Biochemist: The target is a bacterial DUF6883 domain-containing protein: MNRLPNAYLAVVDESKVNAYLLSESHPAGRAKAAFFRRHGFRVAAWEVLRDALIVHGRTADVVSTIETPFGTKYILEGTLAAPDGRSPRLRTVWFVTTGETSLRLVTAYPAVGGEK

The starting minibinder is: DADDLREQLRAMRELYEYVRARSSSESKREKIVFSDYRRLYARTRSALARGASKREYEKLLDEIYKVRAELEELLEEQ

Modelled complex:
Amino acid sequence: MNRLPNAYLAVVDESKVNAYLLSESHPAGRAKAAFFRRHGFRVAAWEVLRDALIVHGRTADVVSTIETPFGTKYILEGTLAAPDGRSPRLRTVWFVTTGETSLRLVTAYPAVGGEK
Amino acid sequence: DADDLREQLRAMRELYEYVRARSSSESKREKIVFSDYRRLYARTRSALARGASKREYEKLLDEIYKVRAELEELLEEQ
């Protein structure tokens, strides 16, 4: 079982949630916002998505680790507990800068058809 | 499922164009990701035009999500 190292230090910035993941106006992210909103996530209670993503970061399996000169990326796959009562499978991407311990969320997207 | 694939294909193209407009010089990684985008776009258009199995549509959708994530990562690395 591969878990995200130092997962208790995982951070999801409010701007990542409100300005990107749930933003209907961001040209790079609005289709992604449709996915989260379809599952009941809302800007007014953005903390619900933040907390669900942190739980995902602590419980999902690490399916890829990519080391770079200035940090390490981790790709995780597991279920996301959603307000609509469903638990869709989600991939999340986390990054930790070399010399730091806090992991920040980079992005998230649905996992389709299981792993491949 | 064809409708979902069409929607996600449009989203991937919009993201690609957004990333491309912000690229000042194509790094080796950017070249690889942009090539993957172009190949996947063509494969998806072909599958939609001829009609494909549910399994092929699902595989293409999963690949689109992955290429979209790589494009998003390029925005983070600027």

Structural biologist: All structures and binding effects here are inferred by computation, not observed.

Biochemist: The binder's E14, in helix 1, forms a salt bridge with target R30. Does E14D outperform the starting design, our first parent?

Structural biologist: No, predicted performance is on par, so the parent stays. The shorter aspartate still reaches R30.

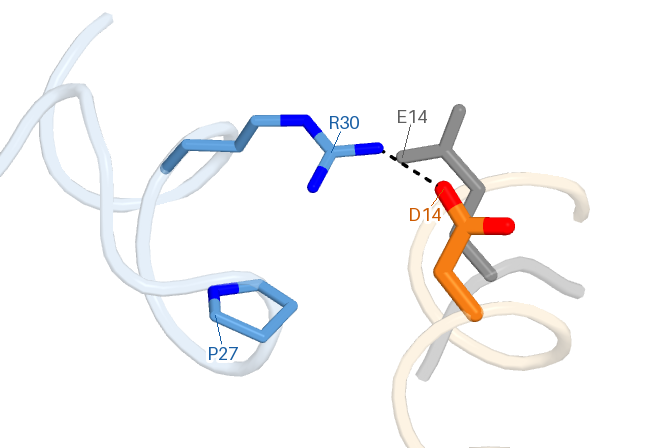
E14D near target P27 and R30, with old side chain gray, new orange and target residues blue. Throughout, dashed lines are the polar contacts of just the one model drawn; a bond that most other predictions lack is treated as absent in the text.

Biochemist: Our E72, in helix 3, hydrogen-bonds to target Y20 and T107 and pairs with K32. Does E72L strengthen, weaken or preserve binding?

Structural biologist: Weakens it, by this estimate, and no reliable pose emerges. Leucine can form neither hydrogen bonds nor salt bridges with its side chain, which probably explains the loss.

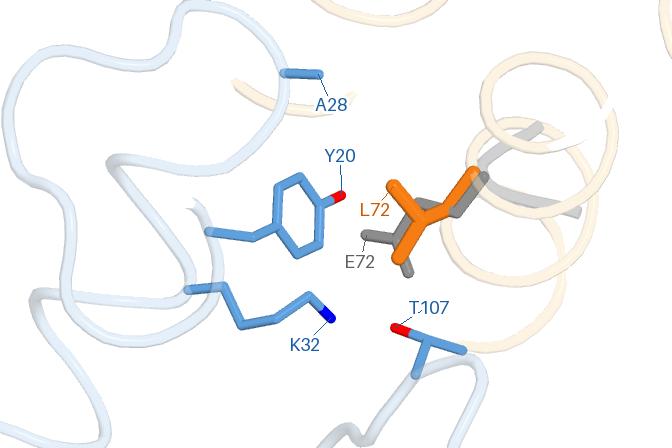
E72L, overlaid on the parent's pose, near target Y20, K32 and T107.

Biochemist: E14Y+Y18L+E72L alters both those positions and Y18, which rests on target P27. Would skipping it mean missing a better binder?

Structural biologist: No, predicted binding declines sharply, with no dependable placement. It fares worse than E72L alone, suggesting an added cost from the helix 1 substitutions.

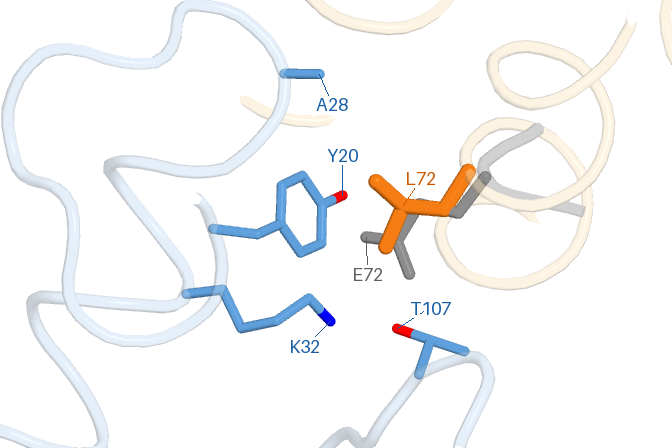
E72L, overlaid on the parent's pose, near target Y20, A28 and K32.

Biochemist: Our D62, in helix 3, lies against target V112. Would D62P make binding worse or better?

Structural biologist: Worse, in the prediction, and the pose is uncertain. Proline lacks a backbone amide hydrogen and may distort the helix.

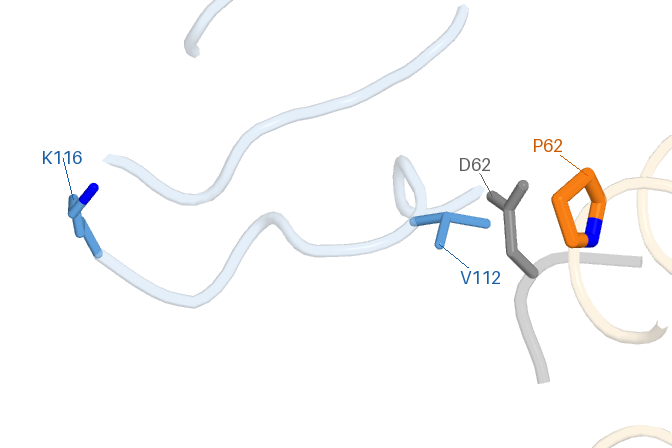
D62P near target V112 and K116.

Biochemist: Consider E14L+L15Q+E77G. E14 pairs with target R30, L15 touches target A28, and E77 has no steady partner. Does it raise, lower or preserve binding?

Structural biologist: Lowers it, as modelled, leaving the placement unresolved. A lost salt bridge, a polar replacement for leucine or a helix-loosening glycine could each contribute.

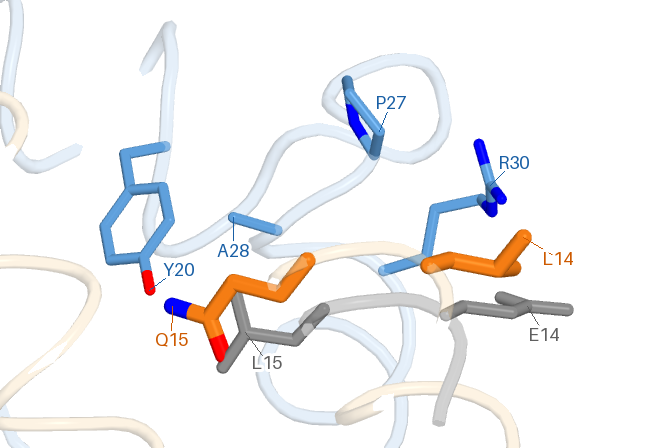
L15Q and E14L near target P27, A28 and R30.

Biochemist: L15 and Y18 meet target A28 and P27, while our E73 pairs with target K73. Does L15I+Y18M+E73I beat the parent?

Structural biologist: No, it is predicted to underperform. Without a trustworthy pose, I can't single out a cause.

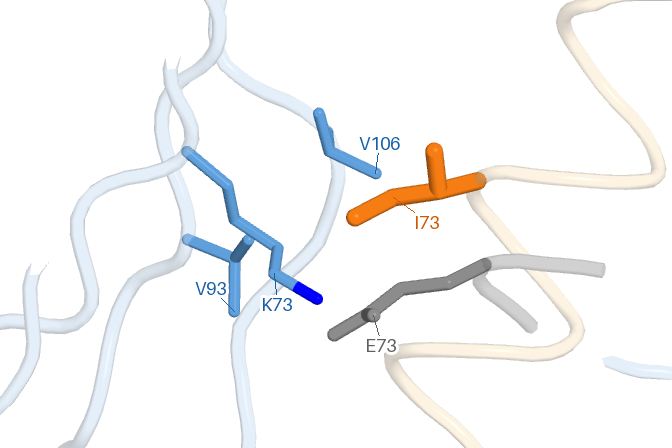
E73I near target K73, V93 and V106.

Biochemist: Our E58, in helix 3, leans on target V112. What is your estimate for E58R?

Structural biologist: Binding is preserved, by this estimate, and the parent stays. Arginine also leans on V112, suggesting that the side chain's hydrocarbon stretch matters more than its charge.

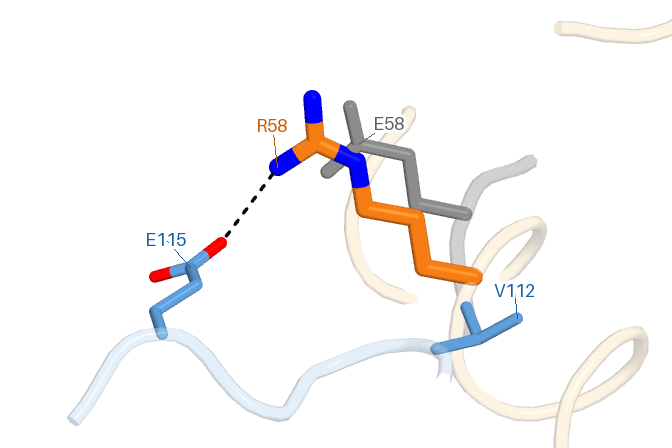
E58R near target V112 and E115.

Biochemist: E58 and L61 both touch target V112, and our E76 forms salt bridges with target K16 and R104. Would dropping E58M+L61M+E76K lose a better binder?

Structural biologist: No, computed binding falls steeply, and no convincing complex forms. Lysine facing two positive residues is the likeliest cause, though the methionines may contribute.

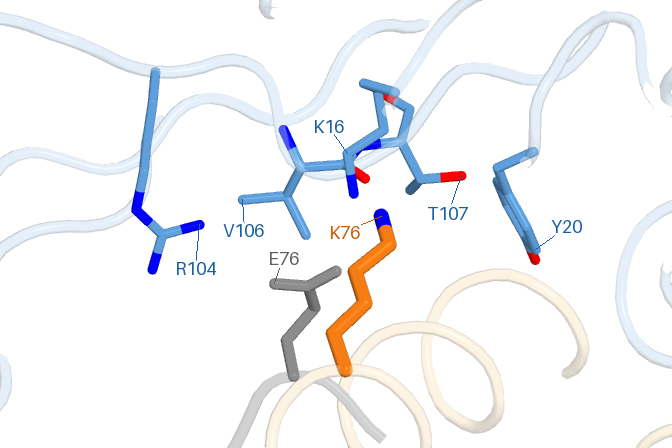
E76K, overlaid on the parent's pose, near target K16 and R104.

Biochemist: Our A69 sits against target Y109, and E73 pairs with target K73. Would A69W+E73P hurt or help?

Structural biologist: Hurt badly, the prediction says, with no reliable pose. Tryptophan may crowd Y109, and proline may kink helix 3.

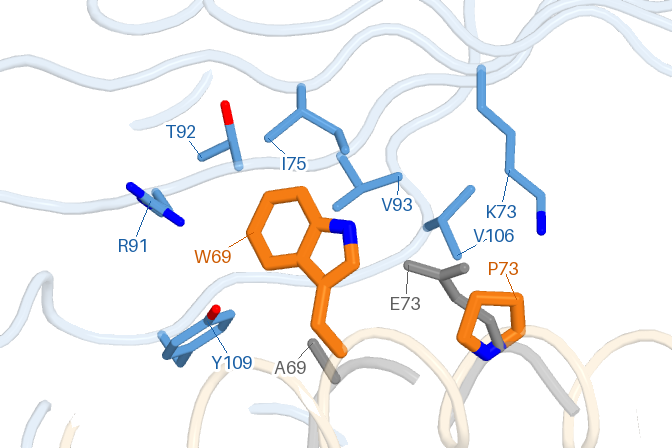
A69W and E73P near target K73, V93 and Y109.

Biochemist: Consider E30F+E73F. Our E30, in helix 2, has no lasting target contact, and E73 has that salt bridge. Which way does binding move?

Structural biologist: Up, as modelled, and this becomes the parent. F73 packs against target K73, F95 and V106, while our E70 takes over the salt bridge to K73. F30 still has no steady partner, so the ring covering a hydrophobic strand surface is the likelier, though unproven, contributor.

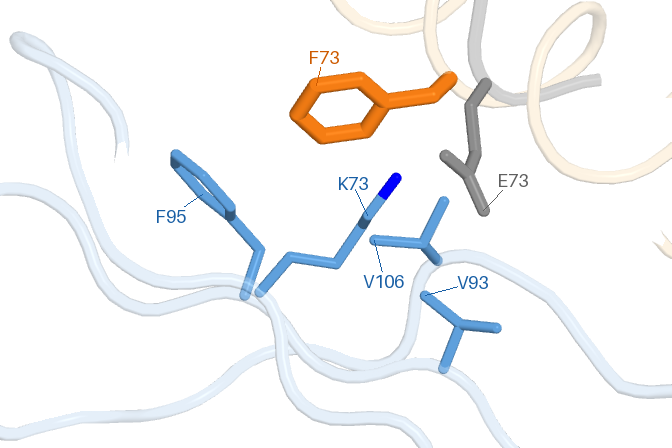
E73F near target K73, F95 and V106.

Biochemist: A69 touches target Y109, and E72 engages target Y20, K32 and T107. Does A69K+E72D outperform the new parent?

Structural biologist: No, it is predicted to fall far short, and its placement is uncertain. Aspartate may be too short for glutamate's partners, or lysine too large for alanine's space.

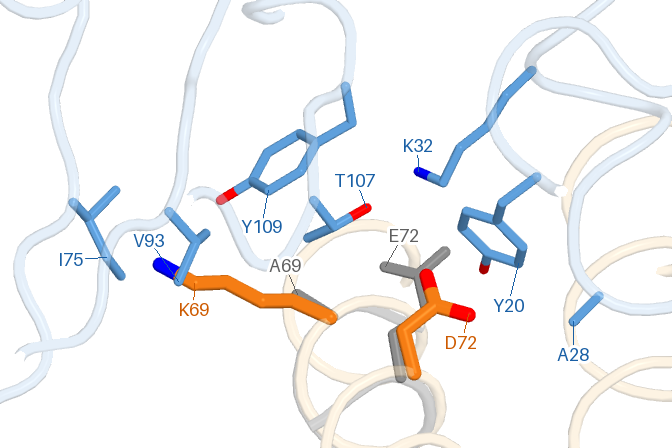
E72D and A69K, overlaid on the parent's pose, near target Y20, K32, T107 and Y109.

Biochemist: In this parent, D62 pairs with target R91 besides touching V112, and E76 meets target K16, R104 and V106. Does D62H+E76K strengthen or weaken binding?

Structural biologist: Weakens it greatly, by this estimate, leaving no dependable pose. Both substitutions remove an acid facing positive charge, and the lysine probably adds repulsion.

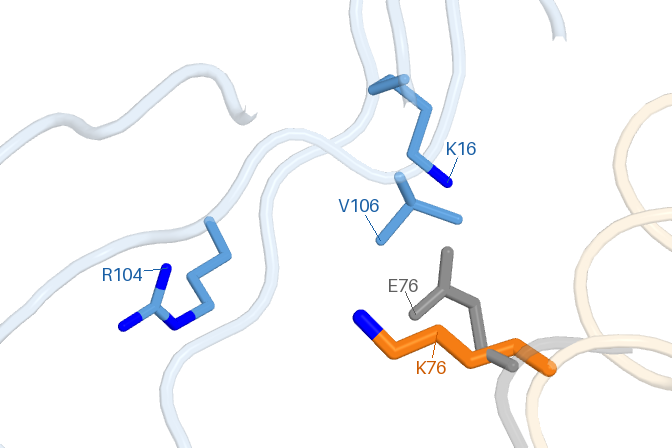
E76K near target K16, R104 and V106.

Biochemist: Our Y65 lies on target Y109, P110 and V112, and F73 on target K73, F95 and V106. Would omitting Y65F+F73E mean missing an improvement?

Structural biologist: No, predicted binding declines. F65 keeps all three partners, whereas E73 regains its salt bridge but loses F95 and V106. That points to the value of F73, although tyrosine's hydroxyl could matter too.

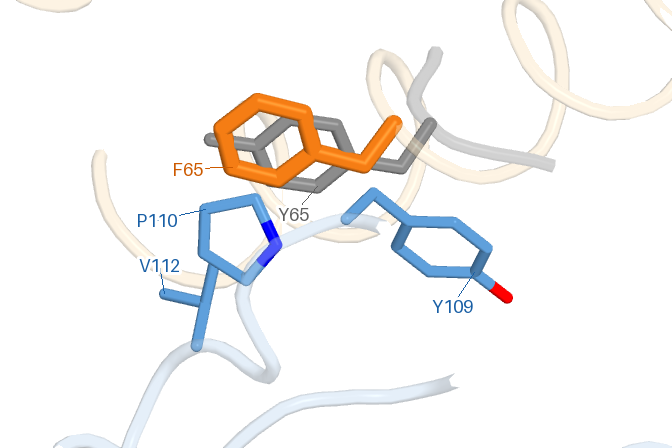
Y65F near target Y109, P110 and V112.

Biochemist: Back to D62, beside target R91 and V112. Would D62L alone be worse or better?

Structural biologist: Much worse, in the prediction, with the pose unresolved. Leucine suits helices, so helix disruption can hardly explain every loss here. Leucine, proline and histidine all lack the negative charge that seems to suit R91.

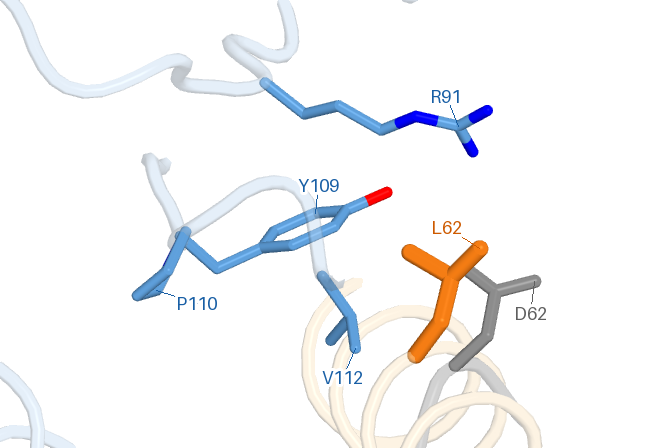
D62L near target R91, Y109 and V112.

Biochemist: Consider R68Q. Our R68, in helix 3, sits close to the similarly charged target K32. Does it raise, lower or preserve binding?

Structural biologist: Raises it, as computed, so we carry it forward. Q68 only grazes K32, so the gain probably comes from relieving repulsion.

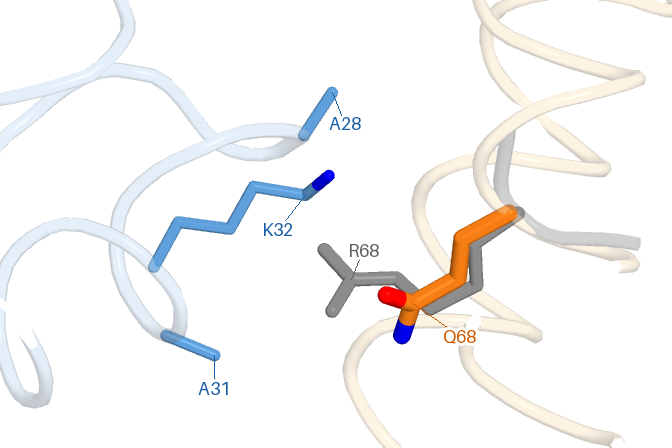
R68Q near target A28, A31 and K32.

Biochemist: E14 pairs with target R30, while our Y41, in helix 2, and E77 have no consistent partners. Does E14A+Y41A+E77T outperform that parent?

Structural biologist: Yes, by a wide predicted margin, making it the new parent. T77 packs against target F70 and F95, and F73 now reaches F70 too. A14 just brushes target P27, and A41 has no steady contact. The enlarged hydrophobic patch is a plausible reason, but no substitution is isolated.

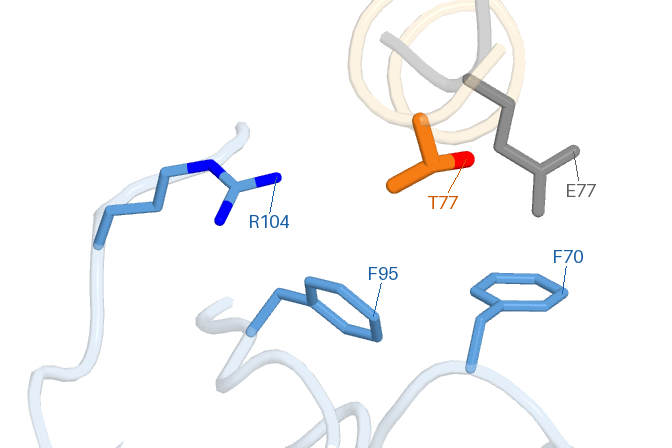
E77T near target F70, F95 and R104.

Biochemist: Our R29, in helix 2, now rests on target F70, and E76 still meets target K16, R104 and V106. What is your estimate for R29F+E76R?

Structural biologist: Weaker binding is expected. R76 has no steady partner, F29 merely skims target P69, and F73 and T77 lose target F70. Helix 1 gains contacts at E7, A11 and A14, while Y18 loses target A28. Charge reversal at 76 again seems the likely problem.

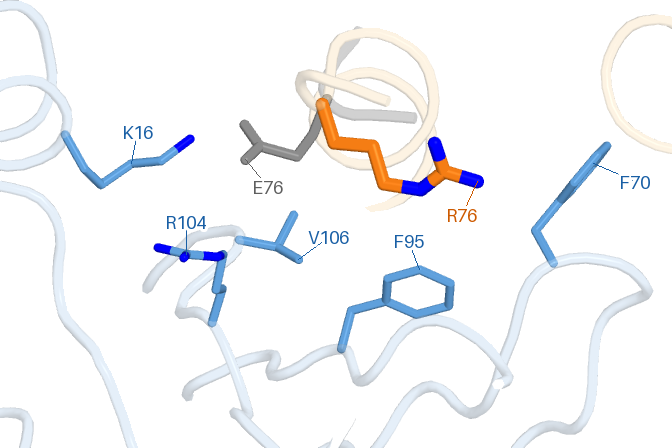
E76R near target K16, R104 and V106.

Biochemist: E58 and L61 touch target V112, and T77 touches target F70 and F95. Would dropping E58M+L61T+T77A lose a better binder?

Structural biologist: No, predicted binding drops sharply. M58 holds on to V112, but T61 hardly reaches it and A77 loses both aromatic partners. The smaller side chains probably weaken packing at both ends of this helical face.

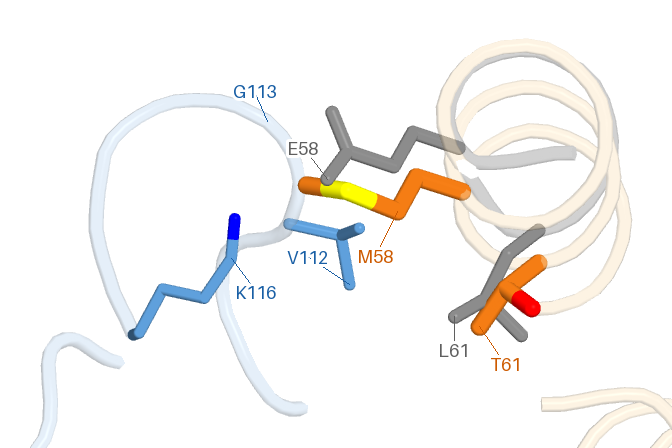
E58M and L61T near target V112 and K116.

Biochemist: Which design comes out best overall?

Structural biologist: The one carrying E14A+E30F+Y41A+R68Q+E73F+E77T, predicted to bind far better than the start, with a confidently modelled interface: DADDLREQLRAMRALYEYVRARSSSESKRFKIVFSDYRRLAARTRSALARGASKREYEKLLDEIYKVQAELEFLLETQ

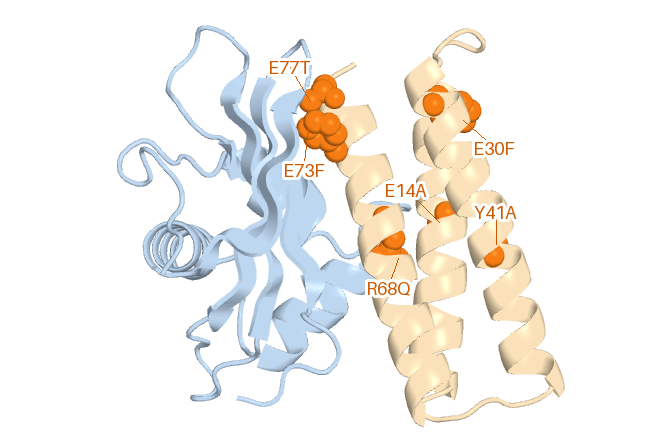
The final complex, target pale blue and binder pale orange, with side chains that differ from the start as orange spheres.

Biochemist: What does this target want from a binder?

Structural biologist: The predictions favor an interface carried by helix 3. They favor glutamate at 72 for target Y20, T107 and K32, glutamate at 76 for target K16 and R104, and aspartate at 62, although its bridge to target R91 comes and goes. Our E70 pairs with target K73.

For packing, they favor F73 and T77 on the target's F70 and F95, with L61, Y65 and a small A69 along target Y109 to V112. Our L15 and Y18 cover the target's loop around P27 and A28. Position 58 tolerates either charge, and the salt bridge at 14 looks dispensable.

They disfavor positive charge at 68 or 76, replacing the acids at 62 or 72, and proline in helix 3. On evidence from combined substitutions only, also avoid enlarging 69 or shrinking 61 and 77.